User: The target is a tetratricopeptide repeat protein from Paramecium.

Target sequence: MIGKYNDAIIWADKALTRNSKHVNLLYSKADSLKMLGNYNDAIMWADKALMIDQKHVNSLFTKGDSLRMLRQYHEALKLLEQALNFDPNNVFSLYTKGACLQQLSNYSEAIVYYNKAILINPNFQLSKYQKTECEKQLNKKWWWQK

Starting minibinder: MLTKDEKERIAWGVEAIENGEFFPAYSFYFDEDVSEEIAKAFRKLRKKYRSKSPEEREELIKEFMQ

Predicted starting complex, target first:
């Protein structure tokens, strides 16, 4: 038992001395896999980064967005809310939360998060496009009620 | 032909890289680990995006997503 705890401490110390660079490499792998459409592998690599740094916002975001692409919207929202708890101004987490809500047909709530993303970074044109798509859905309801 | 999800991924990658909001590894992995169709679309959109004003970028993304 004693040697087991010492080995775990030594391993943890080695991980901490390499932490920032190692976490970013694991995160970069996860995010690239997500961009390739390899969402399950992206989640696995994001989890490796989160094992080292449980508060790593970009890894929480990457896992959440991968879950969204797997159509697991409620699970995705859970991770994105954690990311936003640590960084409320993370534009990608705000956008992706909006995207989850949009897929759940919660268009008014989606617009709130798209507006937050636009306020933080007005150069992120994809948020403006998606907001407009949500507005079209809300305006469809008004149109046919005439 | 690119799917709506593929277009979103491409547009997002371009905006993240060009607006400095994201780790540059996107470009590296995009060039090495994607289909040729996705890689060409990514490079073409990125080149156009980089050369345009913010107003022109908004229209470029709107057109690309359609």

All structures and effects on binding here are computed, not measured.

The first mutant is Trp12Glu+Arg57Leu. Binder Trp12 lies against the target's Phe61, Phe92, Tyr95, Phe124 and Leu126, while Arg57 grazes target Gln125. What would you expect this to do to binding?

Advisor: Probably weaken it greatly. No reliable binding arrangement emerges, so the starting design remains the template. Putting a charge into a hydrophobic patch is the likely problem, though Arg57Leu may contribute.

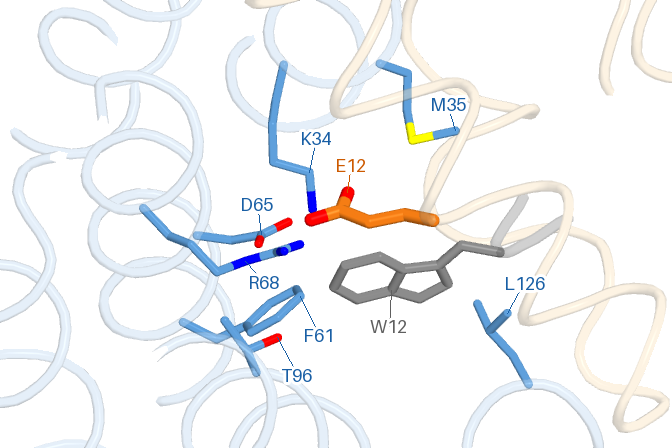
Trp12Glu near target Phe61 and Leu126, with the old side chain gray, the new one orange and target residues blue. In every panel, a dashed line is a polar contact in that particular model; only those that persist from model to model count as bonds in the text.

User: Binder Phe23 touches target Ser28, and Phe30 rests on target Met35. Is Phe23Tyr+Phe30Tyr expected to enhance or reduce affinity?

Advisor: It is expected to reduce it sharply, leaving the binder's placement uncertain. Each edit adds only a hydroxyl, so at least one site may have little room for a polar group.

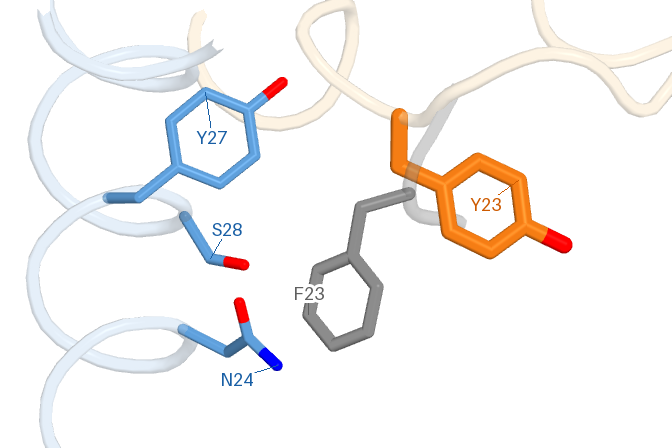
Phe23Tyr beside target Asn24, Tyr27 and Ser28.

User: Trp12Tyr+Tyr29Ile changes the binder's tryptophan on the aromatic patch and a tyrosine that skims target Leu36. Could it cost some predicted grip?

Advisor: No, the modelled grip tightens, and this becomes the template. Tyr12 meets target Met35, Phe61, Phe92 and Phe124, and Ile29 settles against target Ser32 and Leu36. The backbone of binder Pro54 gains a hydrogen bond to target Gln125. The smaller side chains may let the helices fit more closely, but neither edit can take sole credit.

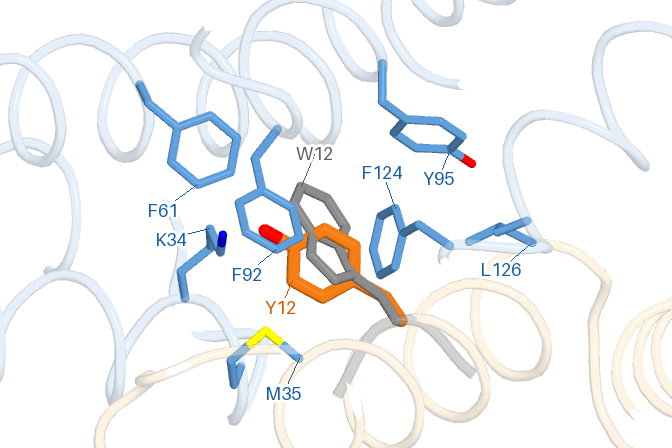
Trp12Tyr among target Met35, Phe61, Phe92 and Phe124.

User: Binder Asp5 touches target Met69 and forms a salt bridge with Arg71. Binder Glu58 lies along target Gln125 and pairs with Lys128. Does Asp5Phe+Glu58Lys reduce predicted affinity?

Advisor: Yes, predicted affinity falls steeply, with no dependable complex. Both acids face positive target residues, so removing them and placing a lysine near target Lys128 plausibly spoils the charge match.

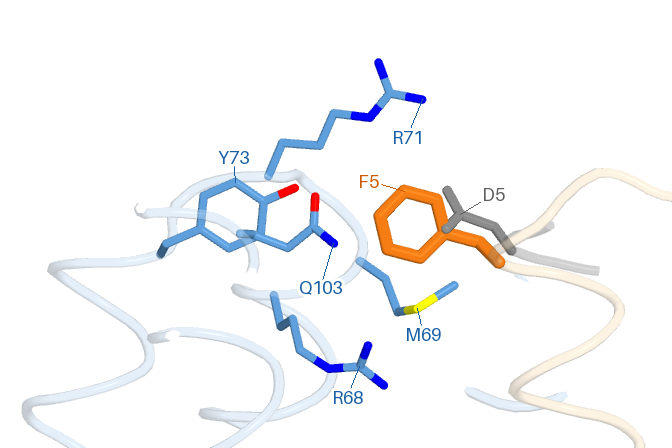
Asp5Phe near target Arg68, Met69 and Arg71.

User: Binder Arg9 hydrogen-bonds to target Tyr39, binder Tyr26 to target Asp31, and both touch target Met35. What should I expect from Arg9Met+Tyr26Ile?

Advisor: Probably much weaker binding. The mutant cannot be placed with confidence. Neither new side chain can reproduce those hydrogen bonds, which suggests that hydrophobicity alone is insufficient around target Met35.

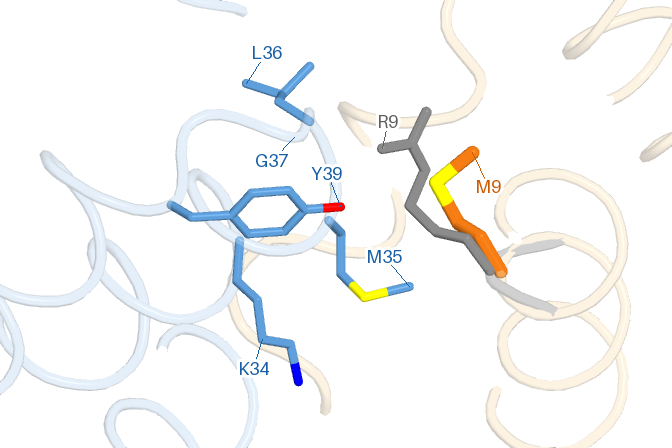
Arg9Met beside target Met35 and Tyr39.

User: Binder Glu15 touches target Phe124 and hydrogen-bonds to the backbone of Gln125 and Leu126. Binder Met65 covers target Leu126 and Tyr129. Is Glu15Asp+Met65Leu expected to enhance or reduce affinity?

Advisor: It is expected to reduce it greatly. Asp15 keeps the glutamate's contacts, but Leu65 reaches only target Tyr129. Binder Ala11 and Ile61 also lose target Leu126, although Tyr12 gains it. A shorter, branched residue at 65 may cover that leucine poorly.

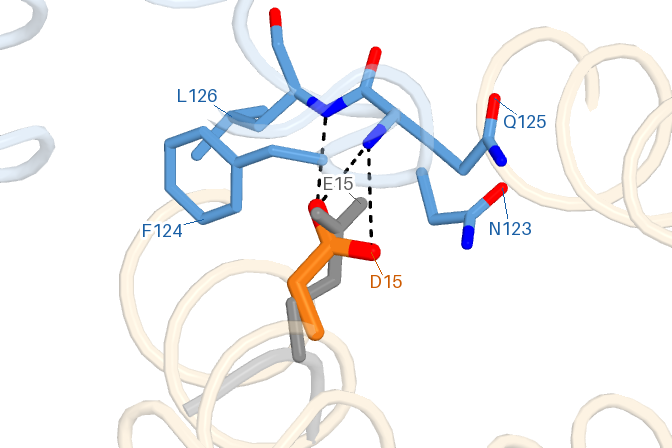
Glu15Asp beside target Phe124, Gln125 and Leu126.

User: Binder Ala11 touches target Leu126, and Tyr12 occupies the aromatic patch. Could Ala11His+Tyr12Phe loosen the modelled grip?

Advisor: Yes, it is predicted to loosen severely, with no convincing bound structure. Histidine may crowd the alanine's space, or the tyrosine hydroxyl may matter. This pair cannot separate the two.

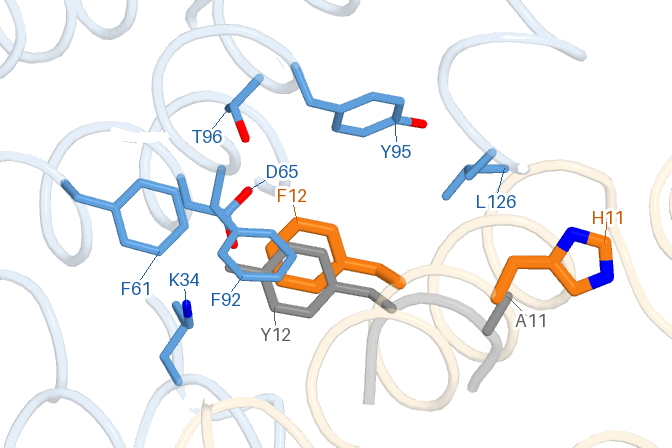
Ala11His+Tyr12Phe near target Phe61, Phe92 and Leu126.

User: Tyr12Val+Phe23Tyr replaces that same binder tyrosine, plus a phenylalanine with no stable target contact in this template. Does it reduce computed affinity?

Advisor: Yes, computed affinity drops a long way, and the docking is unresolved. Valine is probably too small for the patch, though Phe23Tyr, which also appears in an earlier losing mutant, could share the blame.

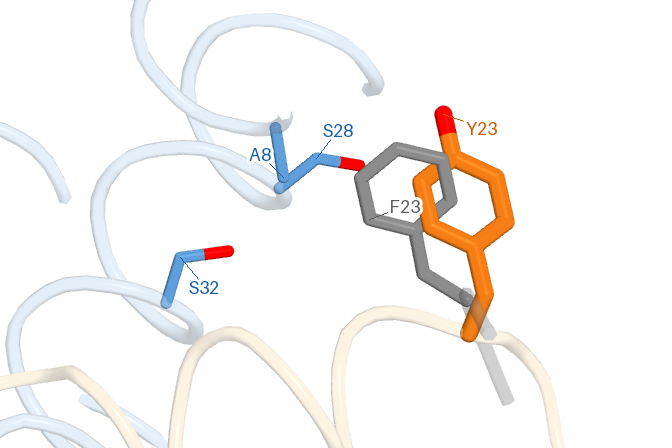
Phe23Tyr near target Ser28 and Ser32.

User: What would you expect of Phe30Met+Glu58Asp, which alters the binder's ring on target Met35 and its acid beside target Gln125 and Lys128?

Advisor: Probably far weaker binding. Met30 only brushes target Met35, while Asp58 keeps the salt bridge but stops packing against target Lys128. Binder Asn19 loses its hydrogen bond to the backbone of target Asn123, although binder Tyr49 and Arg57 gain contacts with target Gln125. The lost packing may outweigh those gains.

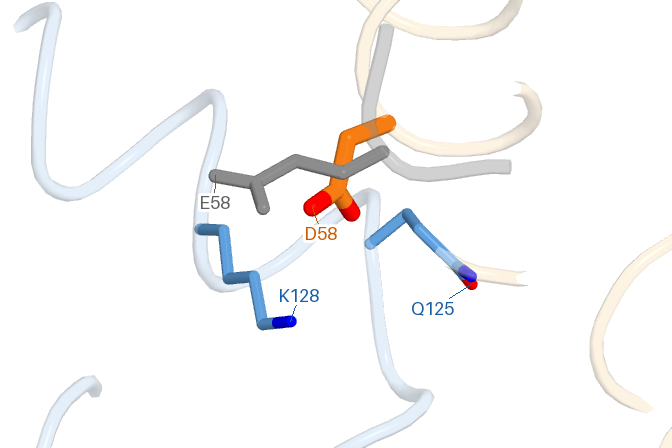
Glu58Asp beside target Gln125 and Lys128.

User: Binder Glu15 holds the target backbone at Gln125 and Leu126, and binder Ala25 grazes target Ser32. Is Glu15Asn+Ala25Ser expected to raise or lower affinity?

Advisor: It is expected to lower it markedly, with no trustworthy placement. A carboxylate suits exposed backbone NH groups at the start of a helix, and neutral asparagine may hold them less well. Ser25 could also contribute.

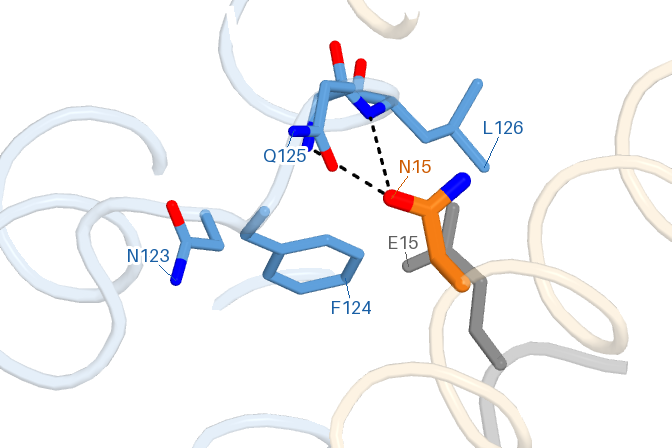
Glu15Asn near target Phe124, Gln125 and Leu126.

User: Binder Arg9 contacts target Met35 and Tyr39, and binder Ile61 rests on target Gln125 and Leu126. Could Arg9Lys+Ile61Lys cost predicted grip?

Advisor: Yes, the predicted grip loosens drastically, and no clear binding mode remains. Lysine at 9 keeps the charge but may lack arginine's reach, while at 61 it would put a charge against a hydrophobic surface.

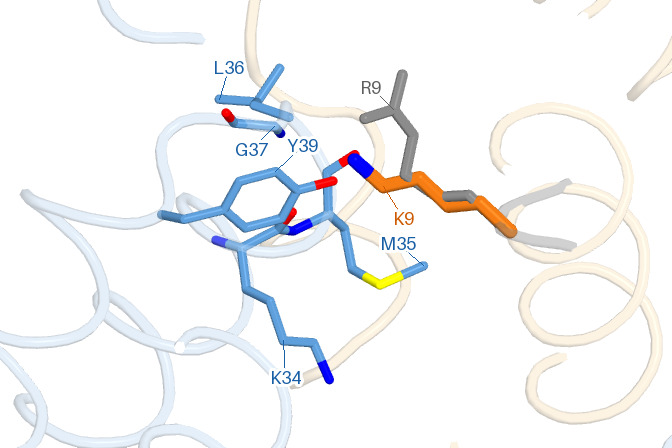
Arg9Lys near target Met35 and Tyr39.

User: Glu15Asp+Lys62His shortens the binder's backbone-binding acid again and replaces a lysine that scarcely reaches target Tyr129. Does it reduce predicted affinity?

Advisor: No, predicted affinity stays about the same, and the template is kept. Asp15 preserves the hydrogen bonds, and His62 lies against target Tyr129. Binder Tyr49 and Arg57 pick up target Gln125 as Pro54 loses its bond there. Since aspartate is tolerated here, Met65Leu is the likelier cause of the earlier loss.

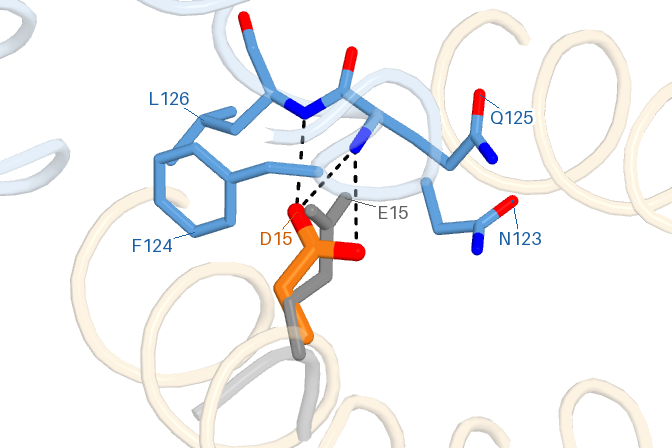
Glu15Asp alongside target Asn123, Phe124, Gln125 and Leu126.

User: With binder Tyr12 on the aromatic patch and Glu58 paired with target Lys128, what would you expect from Tyr12His+Glu58Leu?

Advisor: Probably little change in binding, so the template stays. His12 touches only target Phe92, and Leu58 lies against target Gln125 and Lys128 without a salt bridge. Binder Glu21 gains a hydrogen bond to target Asn121, which may compensate. Packing at 58 seems to matter more than negative charge.

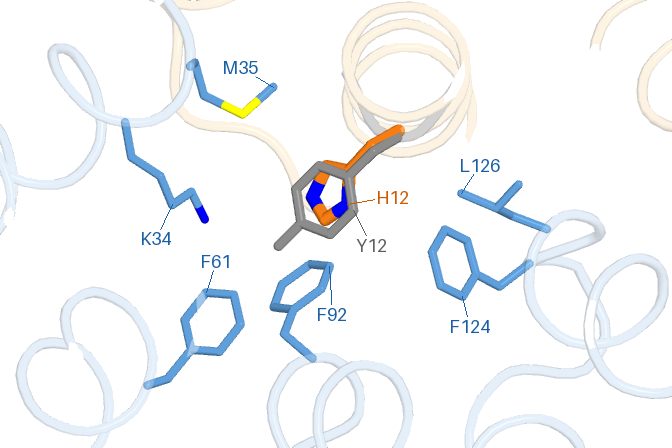
Tyr12His among target Met35, Phe61, Phe92 and Phe124.

User: Binder Asp5 meets target Met69 and Arg71, and binder Phe30 covers target Met35. Is Asp5Glu+Phe30Gln expected to enhance or reduce affinity?

Advisor: It is expected to reduce it. Glu5 keeps the salt bridge but leaves target Met69, and Gln30 makes no lasting contact. Reduced packing on either methionine could explain the decline.

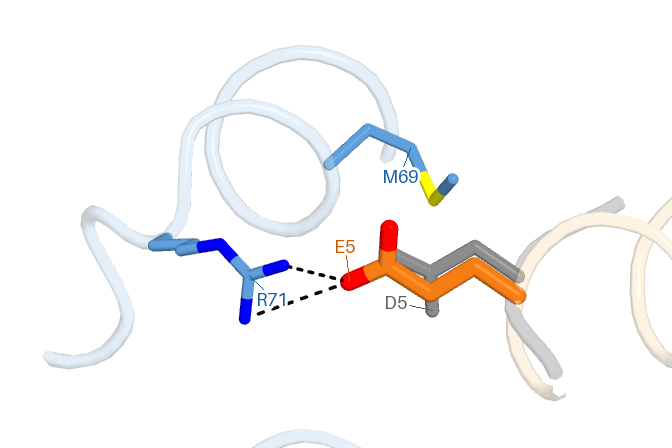
Asp5Glu beside target Met69 and Arg71.

User: Neither Glu21, in a binder loop, nor Asp31, in the binder's second helix, consistently touches the target. Could Glu21Tyr+Asp31Arg cost modelled grip?

Advisor: No, the predicted grip tightens, making this the template. Tyr21 lies against target Val91, Phe92 and Asn121 and hydrogen-bonds to that asparagine, while Arg31 finds no regular partner. The ring probably extends the hydrophobic interface, though an effect of the changed charge cannot be excluded.

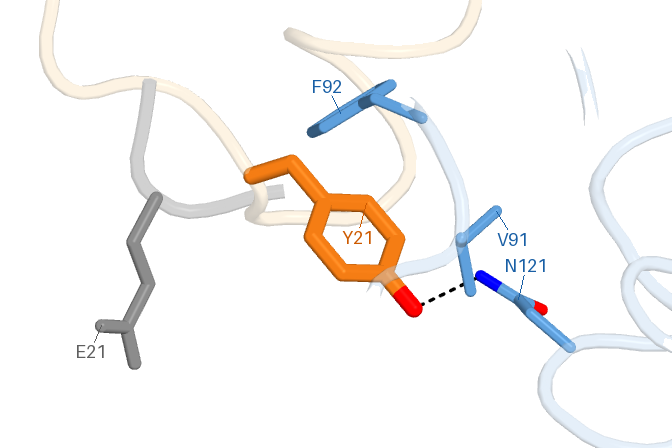
Glu21Tyr beside target Val91, Phe92 and Asn121.

User: Binder Asp33 grazes target Leu36, and Ser51, in the binder's third helix, has no persistent contact. Does Asp33Glu+Ser51Lys reduce computed affinity?

Advisor: No, it raises computed affinity and becomes the template. Glu33 still only grazes target Leu36, and Lys51 gains no stable partner, so the contacts do not explain the improvement.

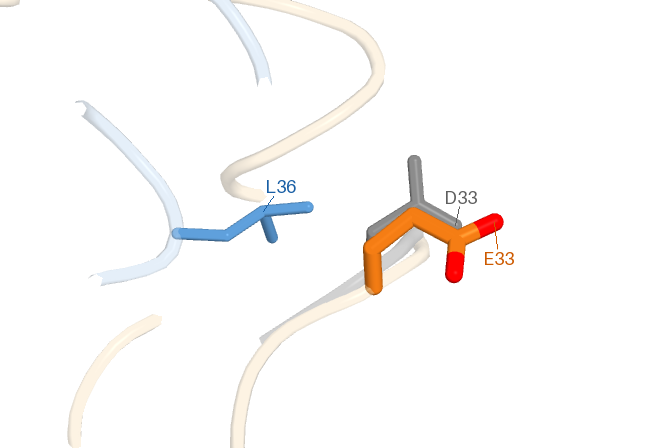
Asp33Glu near target Leu36.

User: Which design is best overall?

Advisor: The one carrying Trp12Tyr+Glu21Tyr+Tyr29Ile+Asp31Arg+Asp33Glu+Ser51Lys. It is predicted to bind far better than the start, with a confidently modelled interface.

Its sequence: MLTKDEKERIAYGVEAIENGYFFPAYSFIFREEVSEEIAKAFRKLRKKYRKKSPEEREELIKEFMQ

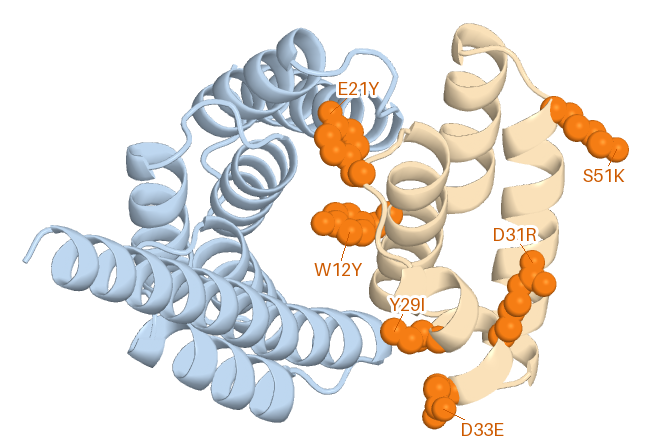
The whole final complex, with the target pale blue, the binder pale orange and side chains that differ from the start as orange spheres.

User: What does this target want from a binder?

Advisor: The predictions favor covering its hydrophobic surfaces, though paired edits leave individual preferences tentative. Around target Phe92, they favor tyrosines at binder positions 12 and 21, with tryptophan or histidine also workable at 12. Around target Met35 and Leu36, they favor binder Ile29 and Phe30. Around target Leu126, they favor a small Ala11, a hydrophobic Ile61 and a long, flexible Met65 on the binder.

Polar contacts frame these patches. Binder Asp5 and Glu8 pair with target Arg71 and Arg68, and binder Arg9 and Tyr26 hydrogen-bond to target Tyr39 and Asp31. Binder position 15 suits an acid that can hold the target backbone, and 58 suits glutamate or leucine lying along target Lys128.

The predictions argue against glutamate or valine at binder position 12, lysine at 58 or 61, leucine at 65 and a neutral amide at 15. They also discourage replacing binder Asp5, Arg9, Phe23, Tyr26 or Phe30, as even conservative edits among these appear in mutants with weaker predicted binding.